# Variants of a minibinder against a PadR-domain protein

The target was Transcription regulator PadR N-terminal domain-containing protein.

Target sequence: MYDLTGFQRDLLYVIGGLDDPHGLALKAELEGYYDTEIHHGRLYPNLDTLVDKGLVEKLQMDRRTNLYKLTARGQREIDARREWEQQYLRDTLSAA

Starting binder sequence: QDYTVEYRPYDLDLGEPIIKVKFGKNILKGYYEEKDDVKRLWFFLRTEVNGVTFNIFVGEADVSNMSEDQIIELALKVVDRVQ

The predicted pose of the binder on its target:
């Protein structure tokens, strides 16, 4: 997780939160969060980096569509990150 | 200088590079985007150092007015420059 860029980390979270999304669904979701356009030259190479790291599996659904799915390792990395970061957020968020 | 070139523009999957050039353990990958009548390639070099895989952005080009042969020639020039 800590060897990922922020963009790659956001991709992992969105892949885990959407049910096996295709690339255009990921693009649309992140554009809504960032409020800016995400070019194919940013999106797809970073998805392939996550596949190369063993965190994401690329599944060809048809001739024109890949789906992206967390691997078991990818899910464990997200769970570990969420547990680690909660140590620092709980007191801040609950004090309101 | 043994290059393996794969060019597959009509088997477009929105996530797949349309051109790959393999040389040694490296792969130059060209990712395609067409927007507002501009056709663009984004080149990434997949390489390995001490067992670690990297994907490095090495350039982009407007290919709107390029033939298939010109695109291949561009990719080979990029390979030569990153070696």
């Amino acid at each position: 997780m800590y060897d990922l860029t922020g963009f790659q980390r956001d991709l992992l979270y969105v892949i885990g939160g959407l049910d096996d999304p295709h690339g255009l669904a990921l693009k649309a979701e992140l554009e809504g969060y960032y409020d800016t356009e995400i070019h194919h030259g940013r999106l797809y190479p970073n998805l392939d980096t996550l596949v190369d790291k063993g965190l994401v599996e690329k599944l060809q659904m048809d001739r024109r569509t890949n789906l992206y799915k967390l691997t078991a390792r990818g899910q464990r990395e997200i769970d570990a990150r969420r547990e680690w970061e909660q140590q620092y957020l709980r007191d801040t968020l609950s004090a309101a | 200088q043994d290059y393996t070139v794969e060019y597959r523009p009509y088997d477009l999957d929105l996530g797949e590079p349309i051109i790959k050039v393999k040389f040694g353990k490296n792969i130059l990958k060209g990712y395609y985007e067409e927007k507002d009548d501009v056709k663009r390639l984004w080149f990434f070099l997949r390489t390995e150092v001490n067992g670690v895989t990297f994907n490095i952005f090495v350039g982009e080009a407007d290919v709107s007015n390029m033939s298939e042969d010109q695109i291949i020639e561009l990719a080979l020039k990029v390979v030569d420059r990153v070696q």

All structures and binding effects described here were computed, and none was measured.

## 1. K35L+N55I

Binder K35, on strand 3, formed a salt bridge with target E37, and N55, on strand 5, hydrogen-bonded to target T49 and D52. Replacing both was predicted to weaken binding. The mutant could not be placed reliably, but neither hydrophobic side chain could have kept those polar interactions.

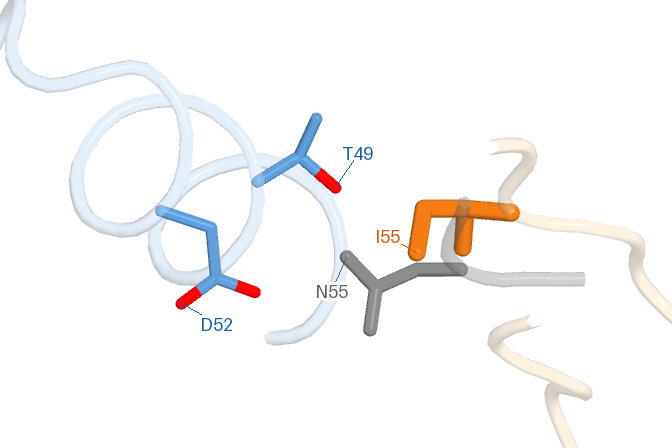
N55I near target T49 and D52, with the old side chain in gray, the new one in orange and target residues in blue. The close-ups each come from a single predicted structure, whose polar contacts are dashed; the text goes by what most predictions agree on, which may be fewer bonds.

## 2. Y31Q+K35R+F44W

On strand 3, binder Y31 lay against target Y44, P45 and D48, and K35 paired with target E37. Binder F44, on strand 4, also met target P45. Predicted binding was weaker. No dependable structure emerged, leaving the three replacements' contributions unresolved.

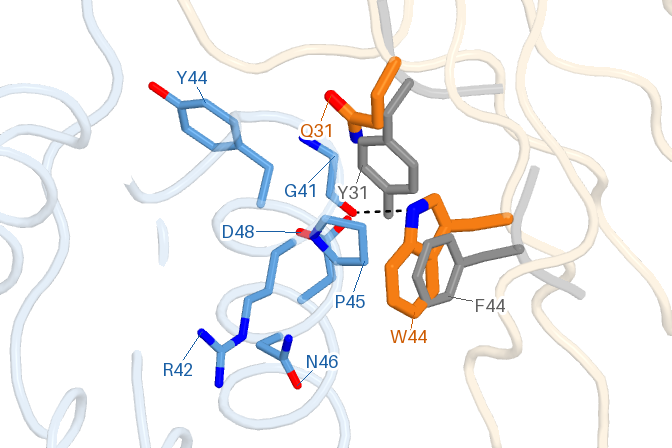
Y31Q and F44W with target G41, R42, Y44, P45, N46 and D48.

## 3. Y31L

Besides its ring contacts, binder Y31 made a hydrogen bond to target D48. This single replacement was predicted to destabilize the complex. Although the new geometry was uncertain, the result suggested that a hydrophobic side chain alone could not substitute for tyrosine's ring and hydroxyl.

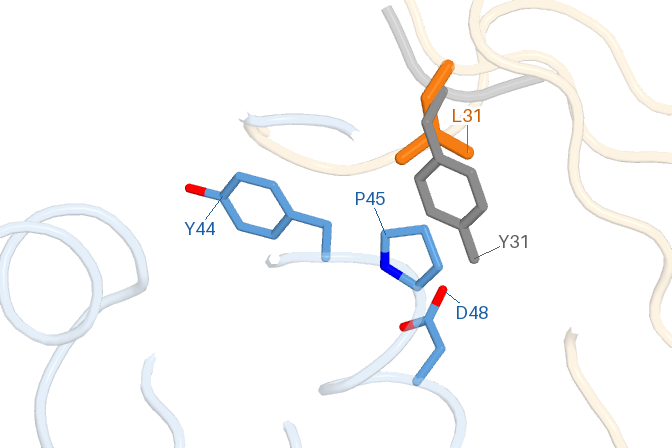
Y31L with target Y44, P45 and D48.

## 4. D13F+E16Y+E33D

In a binder loop, D13 grazed target R64, T65 and N66, while E16 formed a salt bridge with target K58 and a hydrogen bond with N66. Binder E33, on strand 3, met target H39 and H40 and bonded to the latter's backbone. The mutant was predicted to bind far worse. Its placement was unclear, though losing the charge pair and shortening binder residue 33 may both have contributed.

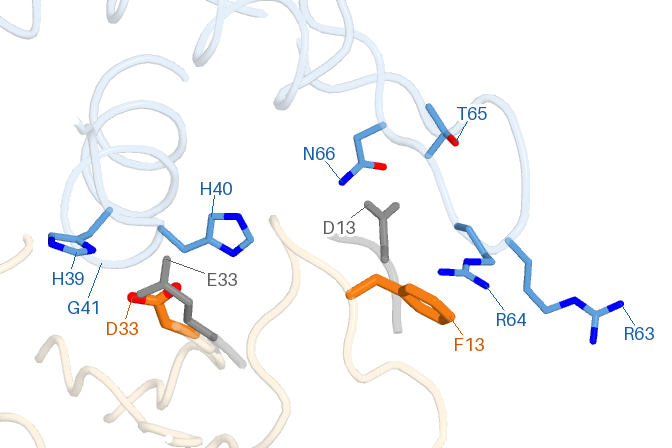
D13F and E33D overlaid on the earlier complex, near target H39 to G41 and R63 to N66.

## 5. W42Y+N55E

Binder W42, on strand 4, covered target H39 and G41, and N55 bonded to target T49 and D52. The replacements were predicted to weaken binding. No reliable arrangement was found, but a glutamate facing target D52 could have been repelled.

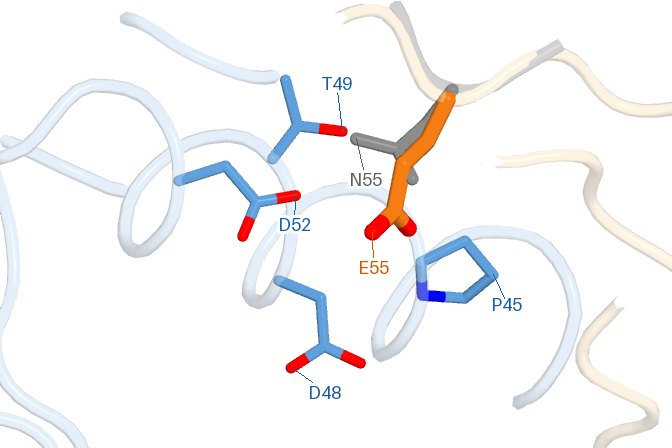
N55E overlaid on the earlier complex, with target P45, D48, T49 and D52.

## 6. G15P+W42Y+F44N

Binder loop residue G15 lightly touched target Y44 and D48, while W42 and F44 lay over target H39, G41 and P45. Predicted binding was weaker, so the starting sequence remained the best design so far. The new contacts were indeterminate; a stiffer loop and reduced aromatic surface were possible causes.

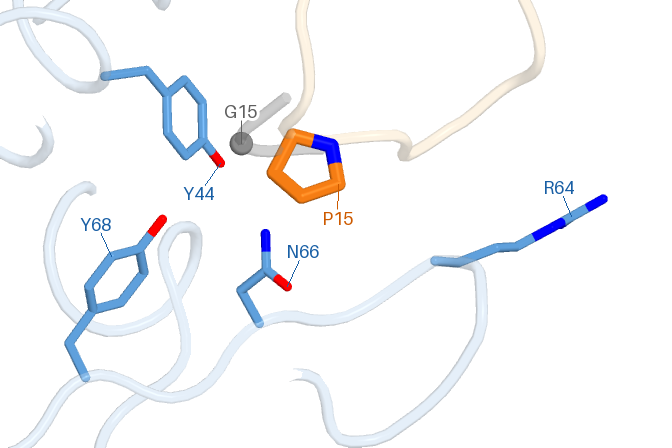
G15P with target Y44, R64, N66 and Y68.

## 7. L12E

Binder L12, in the loop, made only glancing contact with target R63 and R64. The replacement was predicted to strengthen binding greatly and was carried forward. E12 rested against target L24, and its backbone hydrogen-bonded to target Y44. Binder L14 also gained contact with target Q60. The glutamate probably helped the loop settle differently, since it formed no salt bridge with either arginine.

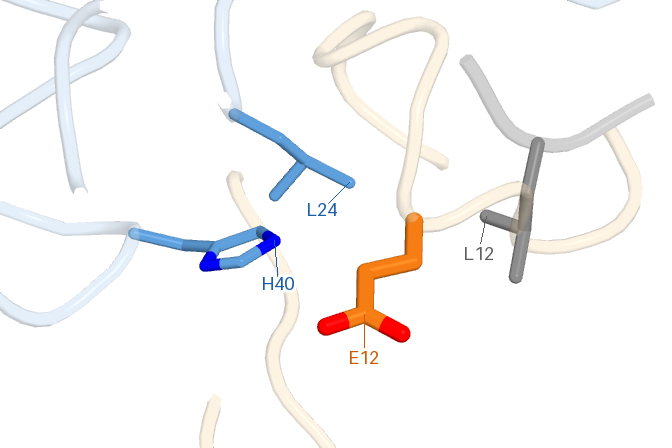
L12E with target L24 and H40, the old binder overlaid on the new complex.

## 8. D11E+T53I

Binder loop residue D11 formed a salt bridge with target R64, and T53, on strand 5, scarcely reached target D52. The mutant was predicted to bind better and became the best design so far. E11 touched target R64 without the salt bridge, I53 packed against target D52, and binder D13 gained hydrogen bonds to target H22 and the L24 backbone. Either the larger strand residue or the adjusted loop could have supplied the gain.

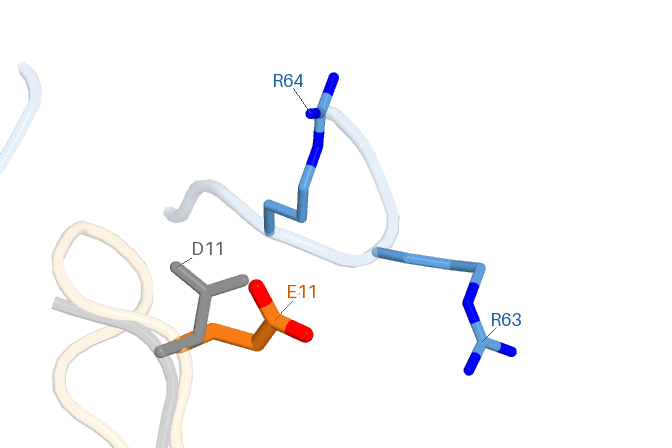
D11E with target R63 and R64.

## 9. E12G+Y32I+E33R

Binder E12 contacted target L24. On strand 3, the Y32 backbone bonded to target H40, while E33 bonded to target H39 and leaned on H40. The replacements were predicted to destabilize the complex severely. No trustworthy structure resulted; glycine may have loosened the loop, and arginine may have fitted poorly beside the histidines.

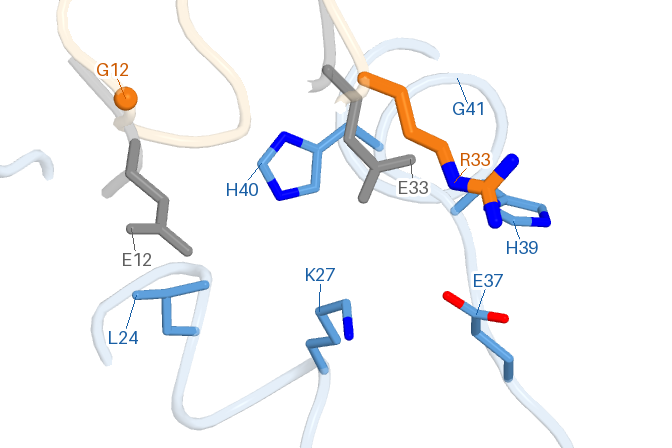
E33R and E12G overlaid on the earlier complex, with target L24, K27, E37 and H39 to G41.

## 10. Y32P

Binder Y32 engaged target H40 through its own backbone. With proline there, predicted binding was much weaker. P32 held no stable contact, and binder Y10, E11 and E12 lost their packing against target H40, R64 and L24, respectively. New contacts from binder E33 to the target H40 backbone and from F44 to target G41 apparently did not compensate.

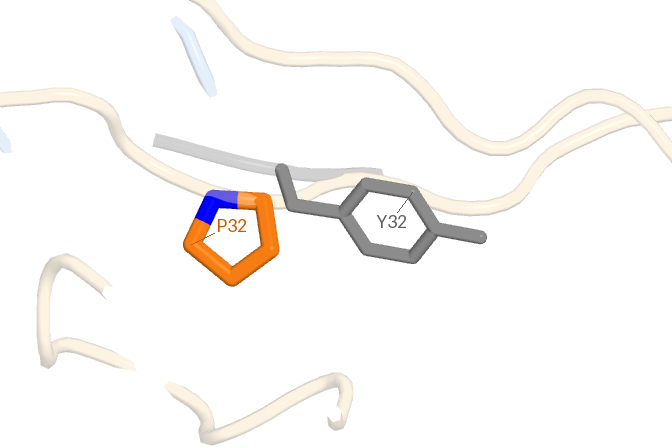
Y32P, with no target residue near enough to be drawn.

## 11. Y32P+F44S+R46F

The binder Y32 backbone bonded to target H40. On strand 4, F44 rested on target P45, and R46 formed a salt bridge with target D52. The combination was predicted to stabilize the complex, and all three replacements were kept.

P32 retained the backbone bond, S44 still touched target P45, and F46 lay against target P45 and D48. Binder L14 gained contact with target R63, E33 bonded to the target H40 backbone, and the I53 backbone bonded to target K53, although binder residues 10 to 12 again lost their packing. Because Y32P alone was unfavorable, the strand 4 pair evidently offset it. The small serine may have made room for the new ring on the target helix, but neither replacement was tested separately.

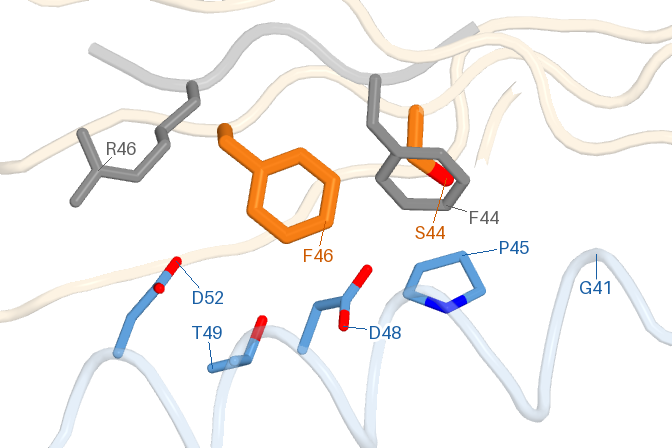
R46F and F44S with target G41, P45, D48, T49 and D52.

## 12. F46N+F54L

Binder F46 covered target P45 and D48, and F54, on strand 5, brushed target T49. The mutant was predicted to bind much worse. N46 only grazed target D52, L54 made no lasting contact, and binder E33 lost its bond to target H40. Removal of the ring at position 46 seemed the likelier cause, though the other replacement could have disturbed the binder's fold.

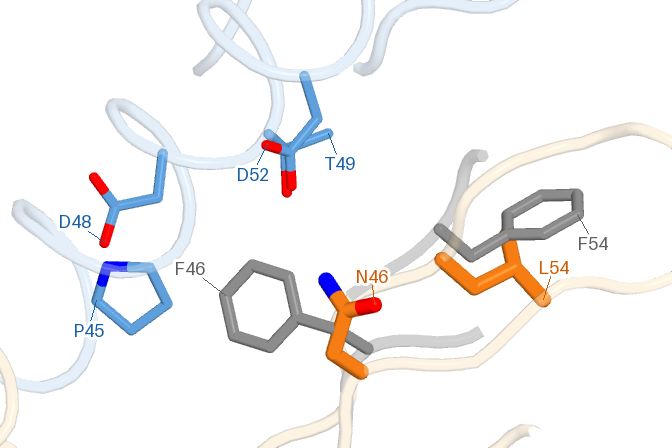
F46N and F54L with target P45, D48, T49 and D52.

## 13. E16D+D37N

Binder E16 engaged target K58 and N66 but sat near the like-charged D48. Binder D37, in a loop, had no consistent partner. Predicted binding was essentially unchanged, and the mutant was not retained. D16 kept the salt bridge and hydrogen bond without the close approach to target D48, while N37 remained unengaged. Either acid therefore appeared adequate at position 16.

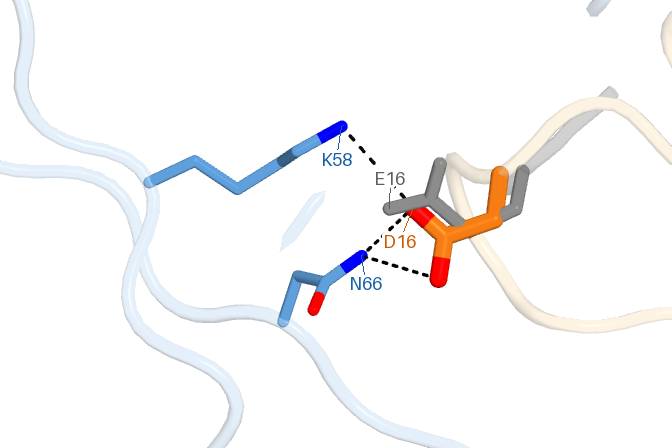
E16D with target K58 and N66.

## 14. D13E+L14D+W42Y

Binder D13 formed a salt bridge with target R64. Binder L14 lay along target R63 to T65, its backbone bonding to R64 and N66, and W42 covered target H39 and G41. The mutant was predicted to bind about equally well and was not carried forward. E13 preserved the salt bridge, D14 kept only the packing on target R64 and the bond to N66, and Y42 touched only target G41. Added negative charge near the target arginines may have balanced the lost contacts.

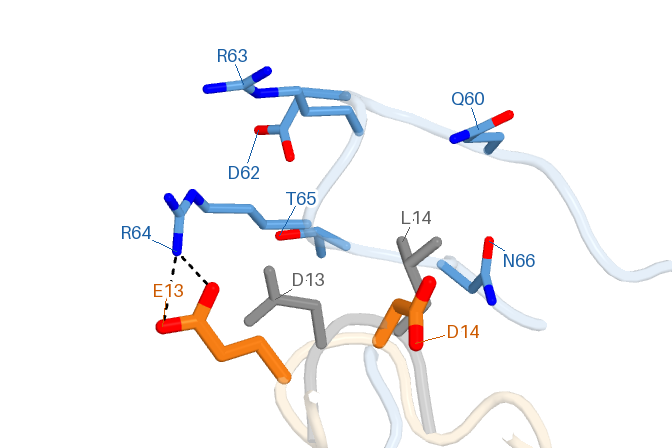
L14D and D13E with target Q60 and D62 to N66.

## 15. P32E+F46V+N55L

The binder P32 backbone bonded to target H40, and F46 covered target P45 and D48. Binder N55 touched target P45 and hydrogen-bonded to N46 and T49. The replacements were predicted to weaken binding sharply. E32 and V46 made only marginal contacts, and L55 touched target P45 and N46 without hydrogen bonds. Binder D13 reached target L24, while L14 left target R63. Losing both ring packing and polar bonds on the helix plausibly explained the decline.

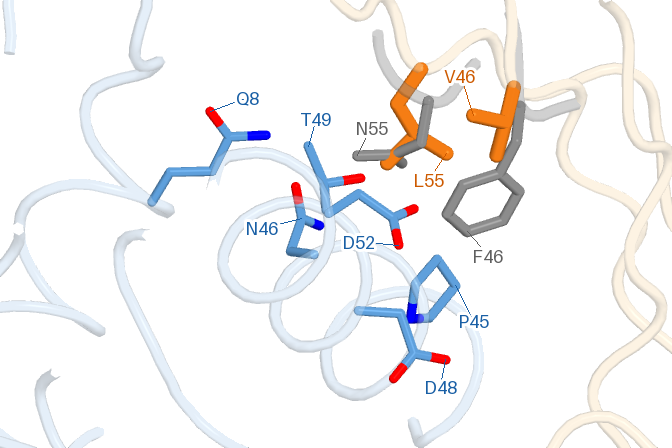
N55L and F46V with target Q8, P45, N46, D48, T49 and D52.

## 16. E16Q+E33D+F46Y

Binder E16 paired with target K58, E33 bonded to the target H40 backbone, and F46 met target P45 and D48. Predicted binding was far weaker. The complex could not be modelled with confidence, so the lost charge, the shorter acid and the added hydroxyl all remained possible causes.

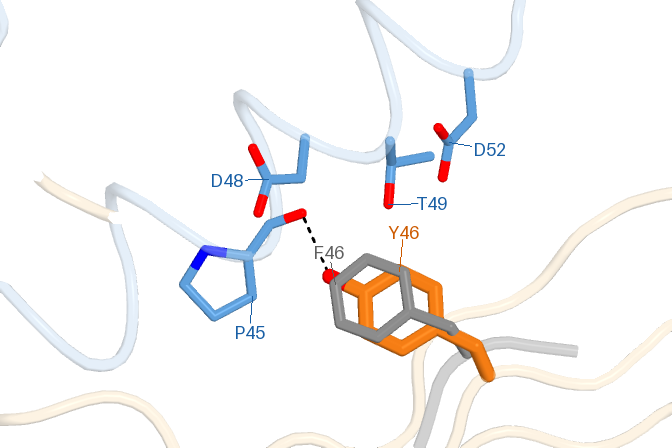
F46Y with target P45, D48, T49 and D52.

## 17. W42Y+F46R+V52F

Binder W42 lay on target H39 and G41, F46 lay on target P45 and D48, and V52, on strand 5, skimmed target K53. The replacements were predicted to destabilize the complex greatly. Y42 contacted target H39 to G41, R46 regained its salt bridge with target D52, and F52 had no stable partner. Polar contacts shifted: binder K29 paired with target D48, for example, while I53 and N55 lost their bonds to target K53 and N46. Since W42Y was tolerated in mutant 14, the other two replacements were the likelier causes.

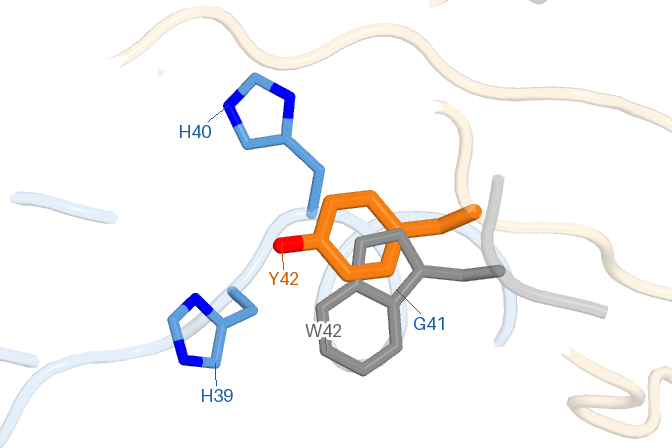
W42Y with target H39, H40 and G41.

## 18. D13Y+G15M+P32L

Binder D13 paired with target R64, G15 barely reached target Y44, and the P32 backbone bonded to target H40. The mutant was predicted to bind far worse. Y13 touched target R64 without a salt bridge, M15 pressed against target Y44, and L32 disengaged. The binder shifted, gaining some contacts but losing those from E16 to target N66 and from Y31 to target Y44. Added bulk in the loop may have displaced it.

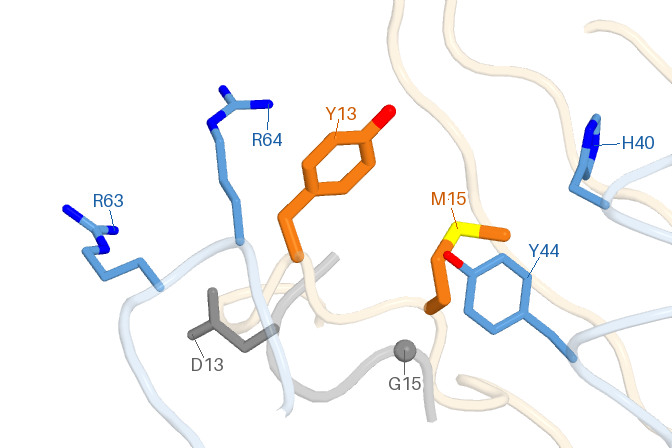
D13Y and G15M with target H40, Y44, R63 and R64, the old binder overlaid on the new complex.

## 19. E12Q+E16Q+S44Y

Binder E12 lightly touched target H40, E16 engaged target K58 and N66, and S44 sat against target P45. Predicted binding was weaker. Q12 had no steady partner, and Q16 only grazed target K58 and N66. Binder Y44 packed against target G41 and P45 and bonded to the G41 backbone, but binder P32 lost its bond to target H40 and N55 left target P45. These losses, including the salt bridge, probably outweighed the added packing.

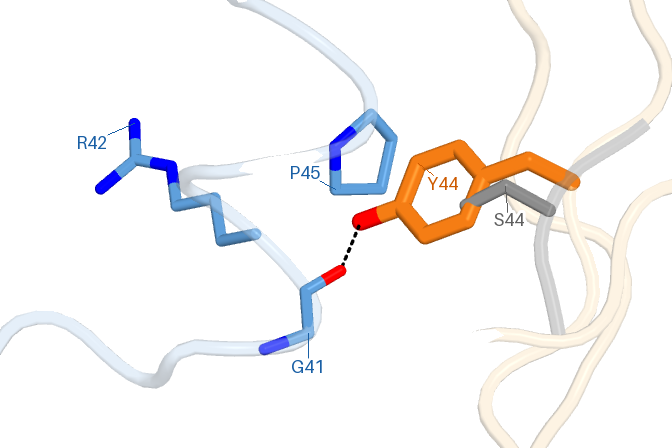
Binder S44Y with target G41, R42 and P45.

## The best design and what the predictions favored

Mutant 11 was the best overall. It carried D11E+L12E+Y32P+F44S+R46F+T53I and was predicted to bind far better than the starting design, with a confidently modelled interface.

Final binder sequence: QDYTVEYRPYEEDLGEPIIKVKFGKNILKGYPEEKDDVKRLWFSLFTEVNGVIFNIFVGEADVSNMSEDQIIELALKVVDRVQ

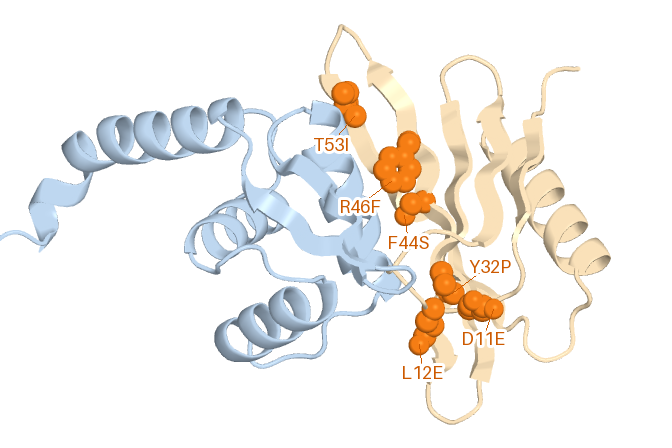
The final complex, with the target in pale blue, the binder in pale orange and side chains differing from the start as orange spheres.

Against the target helix around P45, the predictions favored aromatic packing bordered by hydrogen bonds: binder Y31, F46 beside a small S44, I53, and an amide at N55. Leucine at binder position 31 was unfavorable by itself. Every mutant replacing F46, even with tyrosine, was predicted to bind far worse, and hydrophobic or acidic residues at position 55 also fared poorly, although all of these came with other replacements.

Opposite target K58 and R64, the predictions favored an acidic binder loop, with aspartate or glutamate at positions 13 and 16 and backbone hydrogen bonds from position 14. Glutamate in place of leucine at position 12 gave a large predicted gain, although its initial contacts did not persist. Combinations that neutralized position 16 or replaced G15 were disfavored.

Near target E37 to G41, the favored binder kept K35 for a salt bridge, E33 for a hydrogen bond to the target backbone, and an aromatic residue at position 42. Mutants that shortened E33 or reversed its charge were disfavored. Proline at binder position 32 was favorable together with F44S+R46F, but the predictions argued against introducing it alone.